# Designing a minibinder for a bacterial UPF0125 protein

The target is the bacterial UPF0125 protein ACD_44C00319G0001.

Target sequence: MEKKIQIEIVYALADKQTLLTLEVSPTSTAKQALEDSGILKIHPEICLDKSPIGIFGKKIKLSDLLKPGDRLEIYRPLQIDPKKARKLRH

Starting binder: SEELQREFVEYLVGKVEEKIKELVGSPGLDARIIVGFAIAQAMYYVEEAEEMGISPRLIRKMKRELEKLLLKYLGKSPELMRTYKELLKRQ

Computed backbone of the complex, before any changes:
């Protein structure tokens, strides 16, 4: 008899947000929760390799376990001008 | 050179300021989302600067500037400021 835990997943754009609530196994990783939630199908532009994730502004790993009431936050990739980044390397 | 590093840090701080302003100005976002995303954006730009080899002295200066920006924009409402303080107290 496995207790499920309730978590939230949020992806916020400049003028809207997608907030999903789901129940997952206590052994679920952040990655499993994100994949099971359907958020990646709703927002196909999200690439977990490039989009940092966190809980209340604190970065976490895709392999981290979740606690009841956690709200996974999917952040947008950094927007840095490559020309300015390359200029610095010399 | 330190001059190039300082200019790049100023550029990154400006980018973070733009993102914070966008978040605070977004209708419909709740305080925890605004604050959490603002802190995360600031931290991720600092991490990028560290990965690019910016000196520890300039990183510390960048962090202080970003803290000032967070206080400036999150202080616009008691709810945002309270939420920010709660997150800081968690560690």
């Amino acid at each position: 008899m496995e207790k499920k835990i309730q978590i939230e997943i949020v992806y916020a754009l400049a003028d809207k947000q997608t907030l999903l609530t789901l129940e997952v196994s206590p052994t679920s990783t952040a990655k499993q929760a994100l994949e099971d939630s359907g958020i990646l199908k709703i927002h196909p532009e999200i690439c977990l390799d490039k989009s940092p994730i966190g809980i209340f502004g604190k970065k976490i790993k895709l392999s981290d376990l979740l606690k009841p009431g956690d709200r996974l936050e999917i952040y947008r990739p950094l927007q840095i001008d490559p020309k300015k980044a390359r200029k610095l390397r010399h | 050179s330190e001059e190039l590093q300082r200019e790049f840090v100023e550029y990154l701080v400006g980018k973070v300021e733009e993102k914070i302003k966008e978040l605070v100005g977004s209708p419909g976002l709740d305080a925890r989302i605004i604050v959490g995303f603002a802190i995360a954006q600031a931290m991720y730009y600092v991490e990028e600067a560290e990965e690019m080899g910016i000196s520890p002295r300039l990183i510390r200066k960048m962090k202080r500037e970003l803290e000032k920006l967070l206080l400036k924009y999150l202080g616009k409402s008691p709810e945002l400021m309270r939420t920010y303080k709660e997150l800081l107290k968690r560690q």

All structures and binding outcomes here come from computation, and none has been measured.

## The second helix

Q: What does Ala40Gly do in the binder's second helix?

A: Predicted binding is about unchanged, so the starting design remains the current lead. Alanine's methyl group rests against the target's Gly57 and Tyr75, which glycine only grazes. Small gains by neighboring binder residues may compensate.

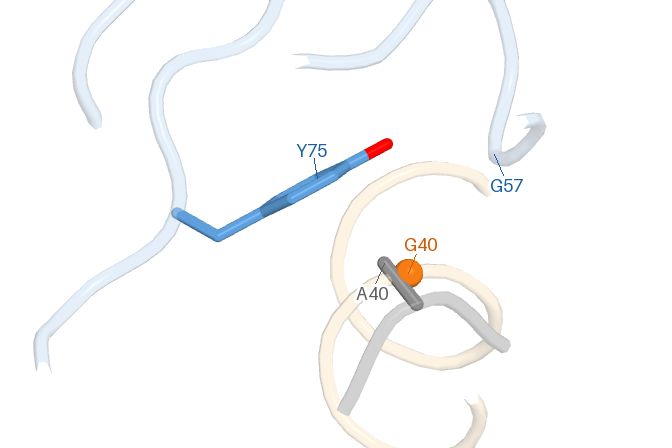
Ala40Gly beside target Gly57 and Tyr75, with the old residue gray, the new one orange and the target's residues blue. Only one of the repeated predictions is pictured each time, with dashes for its possible hydrogen bonds; the text follows the consensus of the predictions, so the two can differ.

Q: What about Tyr44Met, one turn along?

A: It comes out far ahead in the prediction and becomes the current lead. Methionine keeps tyrosine's packing against target Pro52, Tyr75 and Leu78, but gives up contact with Lys59 and a hydrogen bond to the Ile53 backbone. A flexible, nonpolar chain may fit this hydrophobic patch more easily than a rigid ring.

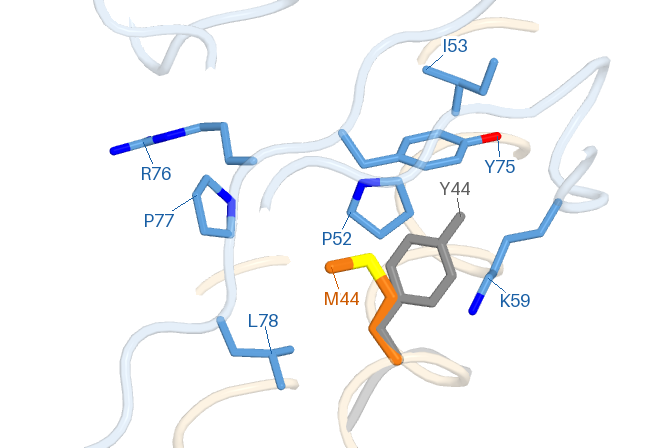
Tyr44Met among target Pro52, Ile53, Lys59, Tyr75 and Leu78.

## The binder's N-terminus

Q: How does Leu4Pro fare, early in the first helix?

A: It finishes level in silico and is not kept. Leucine only brushes target Lys87 and Leu88, and proline just brushes Leu88. Proline often disrupts helices, but is probably tolerated so near the start of one.

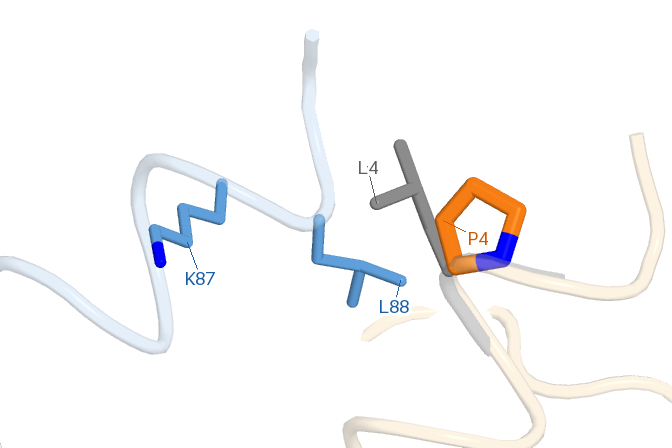
Leu4Pro near target Lys87 and Leu88.

## Around the target's Gln17 and Arg71

Q: What happens with Ile33Thr, early in the second helix?

A: This mutation is predicted to stabilize the complex and joins the current lead. Isoleucine packs against target Val10 and Arg71, whereas threonine hydrogen-bonds to Gln17 and Arg71. Its hydroxyl seems better matched to these polar partners.

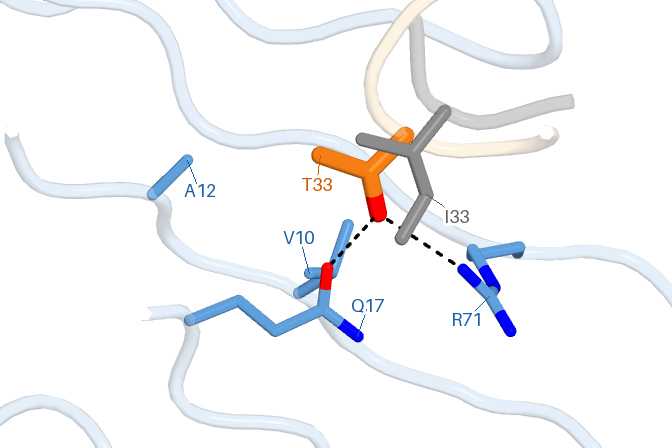
Ile33Thr with target Val10, Ala12, Gln17 and Arg71.

Q: And Asp30Ser, in the preceding loop?

A: The variant is expected to be a much weaker binder and is dropped. Aspartate forms a salt bridge with target Arg71 and hydrogen-bonds to Gln17 through both side chain and backbone. Serine, shorter and uncharged, hardly reaches either, and the binder's Thr33 also loses its bond to Arg71.

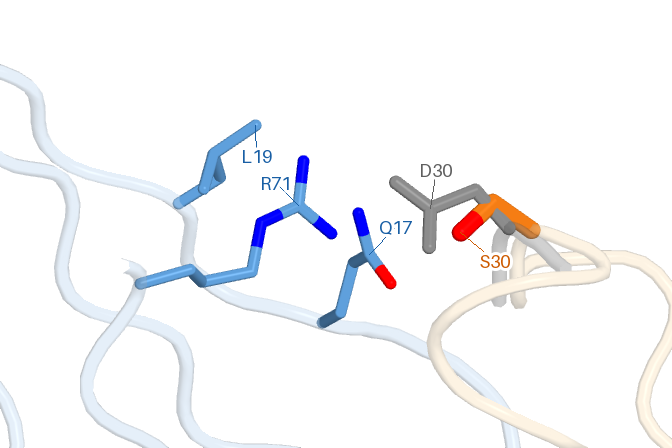
Asp30Ser with target Gln17, Leu19 and Arg71.

Q: How does the bulkier Asp30Leu compare with the current lead?

A: It falls far behind in the prediction, so aspartate stays. Leucine resembles aspartate in shape, but makes only glancing contact with target Arg71 and loses the bonds to Gln17. Filling the space is apparently not enough.

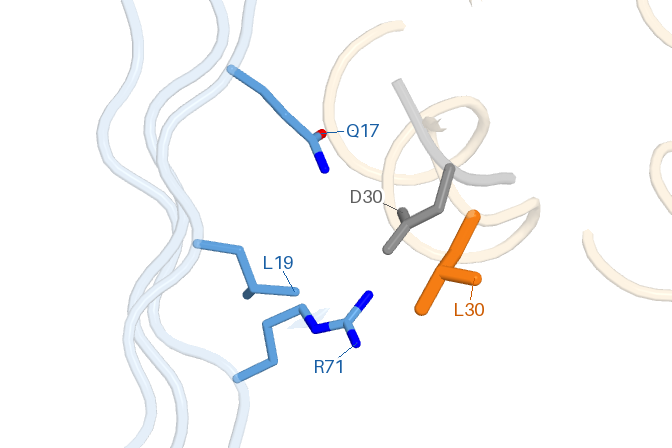
Asp30Leu with target Gln17, Leu19 and Arg71.

## The binder's phenylalanines

Q: Does Phe8Tyr, in the first helix, change anything?

A: Predicted binding holds steady, and the lead keeps phenylalanine. Both rings lie against target Lys84, Ala85 and Leu88, though tyrosine loses Ile80. A new salt bridge between binder Glu7 and target Lys87 may offset that loss.

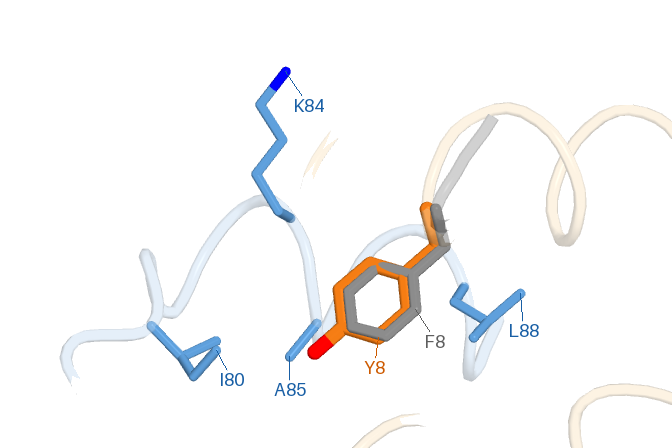
Phe8Tyr against target Ile80, Lys84, Ala85 and Leu88.

Q: What does Phe37Leu do in the second helix?

A: The round is a virtual tie in silico, leaving the lead unchanged. Phenylalanine covers target Val10, Ala12, Glu73, Ile74 and Tyr75, while leucine retains only Tyr75. The contacts do not explain why this costs so little.

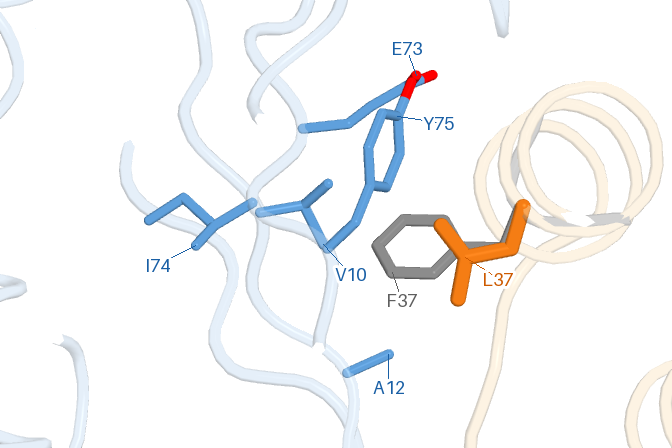
Phe37Leu over target Val10, Ala12, Glu73, Ile74 and Tyr75.

## Along the target's strands

Q: How does Thr33Asn, a swap between polar residues, perform?

A: It underperforms in silico, so threonine stays. Asparagine still hydrogen-bonds to target Arg71 and adds packing against Val10, but loses the bond to Gln17. The binder's adjacent loop also sheds contacts. Isoleucine lacks the Gln17 bond too, suggesting that it helps set threonine apart.

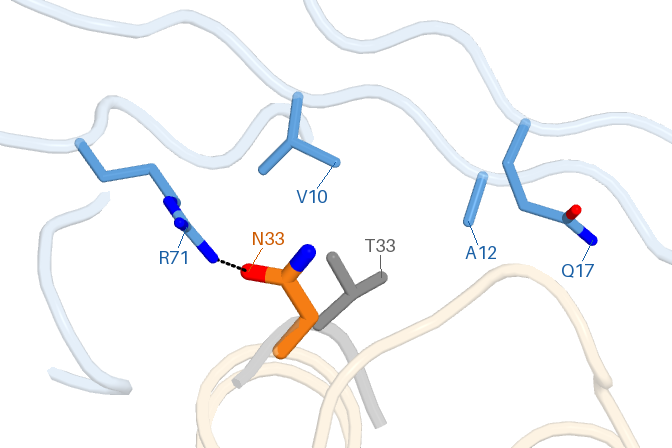
Thr33Asn with target Val10, Ala12, Gln17 and Arg71.

Q: What if Phe37Gln replaces the ring with an amide?

A: Binding is expected to be about the same, and the mutation is not kept. Glutamine loses most of the ring's packing but stays against target Tyr75, and hydrogen-bonds to Glu73 and the Arg76 backbone. The site appears to accept polar as well as nonpolar chemistry.

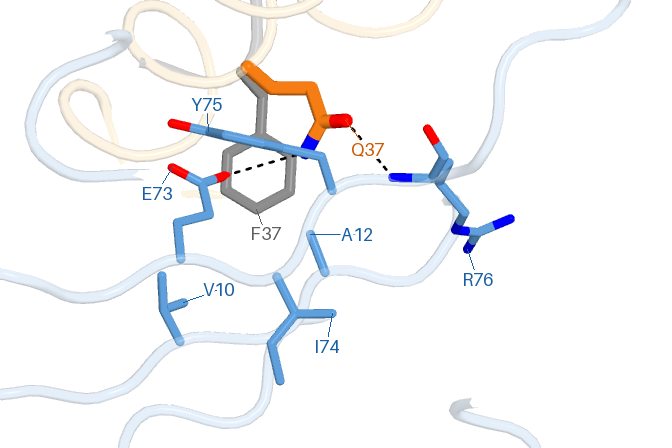
Phe37Gln with target Val10, Ala12, Glu73, Tyr75 and Arg76.

Q: And Phe37Tyr, which adds a hydroxyl to the ring?

A: The prediction is again about level, so phenylalanine remains. Tyrosine preserves most of the packing and adds hydrogen bonds to the backbone of target Val10, Ala12 and Ile74. These may only repay the cost of removing water from its hydroxyl.

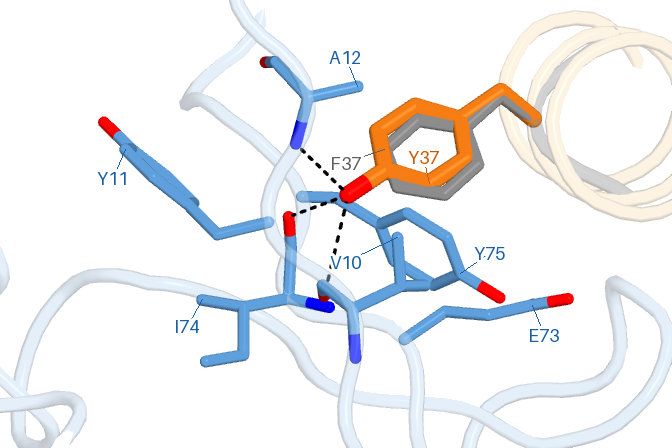
Phe37Tyr with target Val10, Ala12, Glu73, Ile74 and Tyr75.

## The loop between the first two helices

Q: What does Asp30Ala do?

A: It is predicted to diminish binding sharply and is discarded. The backbone hydrogen bond to target Gln17 survives, but the side-chain bond and the Arg71 salt bridge disappear. Together with serine and leucine, this points to the carboxylate as the important feature.

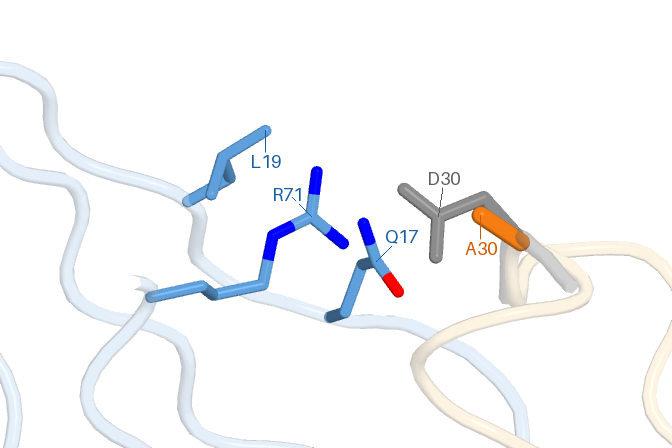
Asp30Ala with target Gln17, Leu19 and Arg71.

Q: What about Leu29Asp, next door?

A: This variant comes out behind in the prediction, and the lead keeps leucine. Leucine nestles against target Ala12, Lys16 and Gln17, while aspartate only skims Ala12 and Gln17. Binder Asp30 also loses its hydrogen bonds to Gln17, perhaps because adjacent negative charges unsettle the loop.

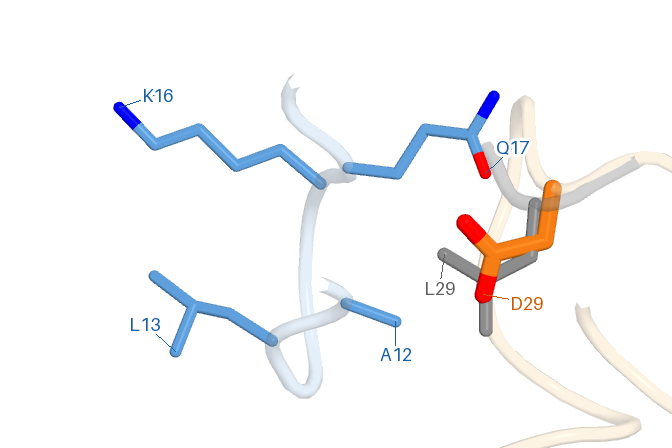
Leu29Asp near target Ala12, Leu13, Lys16 and Gln17.

## Facing the target's Gly57 and Leu78 loops

Q: How does Ala40Thr fare in the middle of the second helix?

A: It is predicted to destabilize the complex greatly and is dropped. Threonine keeps alanine's packing and even adds hydrogen bonds to target Tyr75 and the Gly57 backbone, so the contacts alone do not explain the result. Since glycine is tolerated, a branched side chain may be too large here.

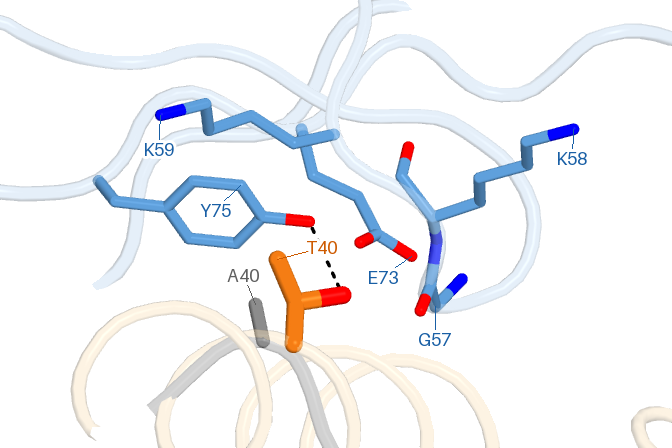
Ala40Thr among target Gly57, Lys58, Lys59, Glu73 and Tyr75.

Q: What does Ile39Tyr do, one residue earlier?

A: It outperforms the current lead in silico and takes its place. Both side chains pack against target Gly57, though a flat ring may cover the exposed glycine backbone better. Elsewhere, binder Glu22 gains contact with target Ala14, and binder Glu86 with target Phe56, so the benefit could be indirect.

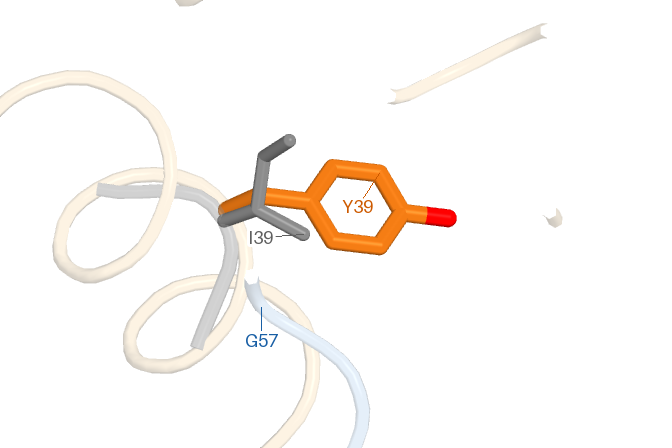
Ile39Tyr beside target Gly57.

Q: And Tyr45Ile, farther along the same helix?

A: Expected binding hardly moves, so tyrosine stays. Isoleucine still touches target Leu78, but loses Ile80 and the hydrogen bond to the Gln79 backbone. New packing against Leu78 by binder Lys15 and Gln41 may make up the difference.

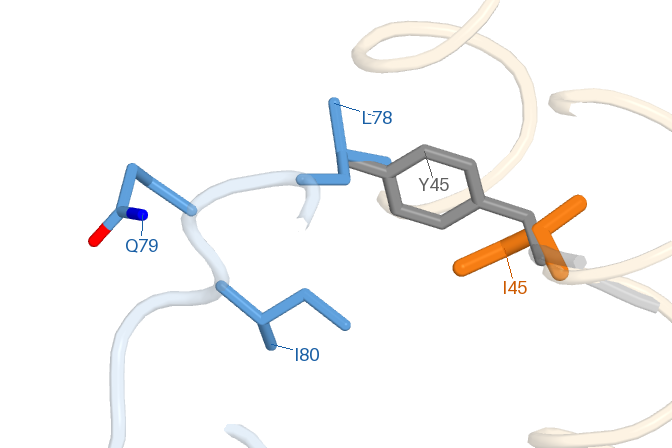
Tyr45Ile with target Leu78, Gln79 and Ile80.

## The whole interface

The best design in the series carries Ile33Thr, Ile39Tyr and Tyr44Met. It comes out far ahead of the start in the prediction, and its interface is modelled with confidence.

Final binder: SEELQREFVEYLVGKVEEKIKELVGSPGLDARTIVGFAYAQAMMYVEEAEEMGISPRLIRKMKRELEKLLLKYLGKSPELMRTYKELLKRQ

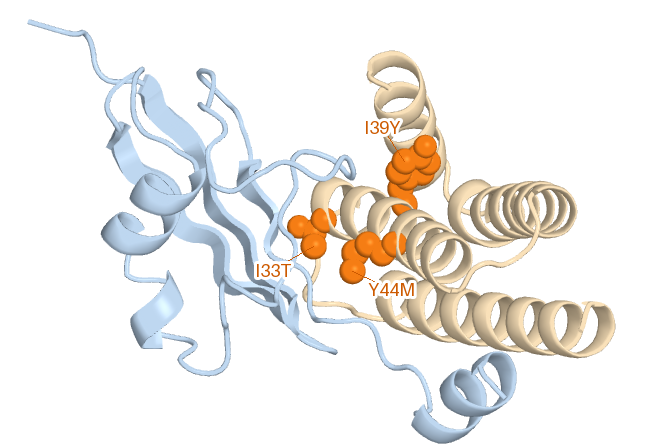
The final complex, with the target pale blue, the binder pale orange and the side chains that differ from the start as orange spheres.

The predictions favor a polar anchor at the target's Gln17 and Arg71, made of aspartate at binder position 30 and threonine at 33, with leucine packing alongside at 29. Farther along the binder, they favor tyrosine at 39, a very small residue at 40, and flexible, nonpolar methionine at 44 against the target's Pro52, Tyr75 and Leu78.

Binder position 37 is permissive despite its broad contact, accepting aromatic, aliphatic and amide side chains. Positions 4, 8 and 45 each tolerate the one substitution tried. The changes to avoid, according to the predictions, are removing the carboxylate at 30, adding one at 29, replacing Thr33 with a residue that misses the target's Gln17, and enlarging position 40 to threonine, even when doing so adds hydrogen bonds.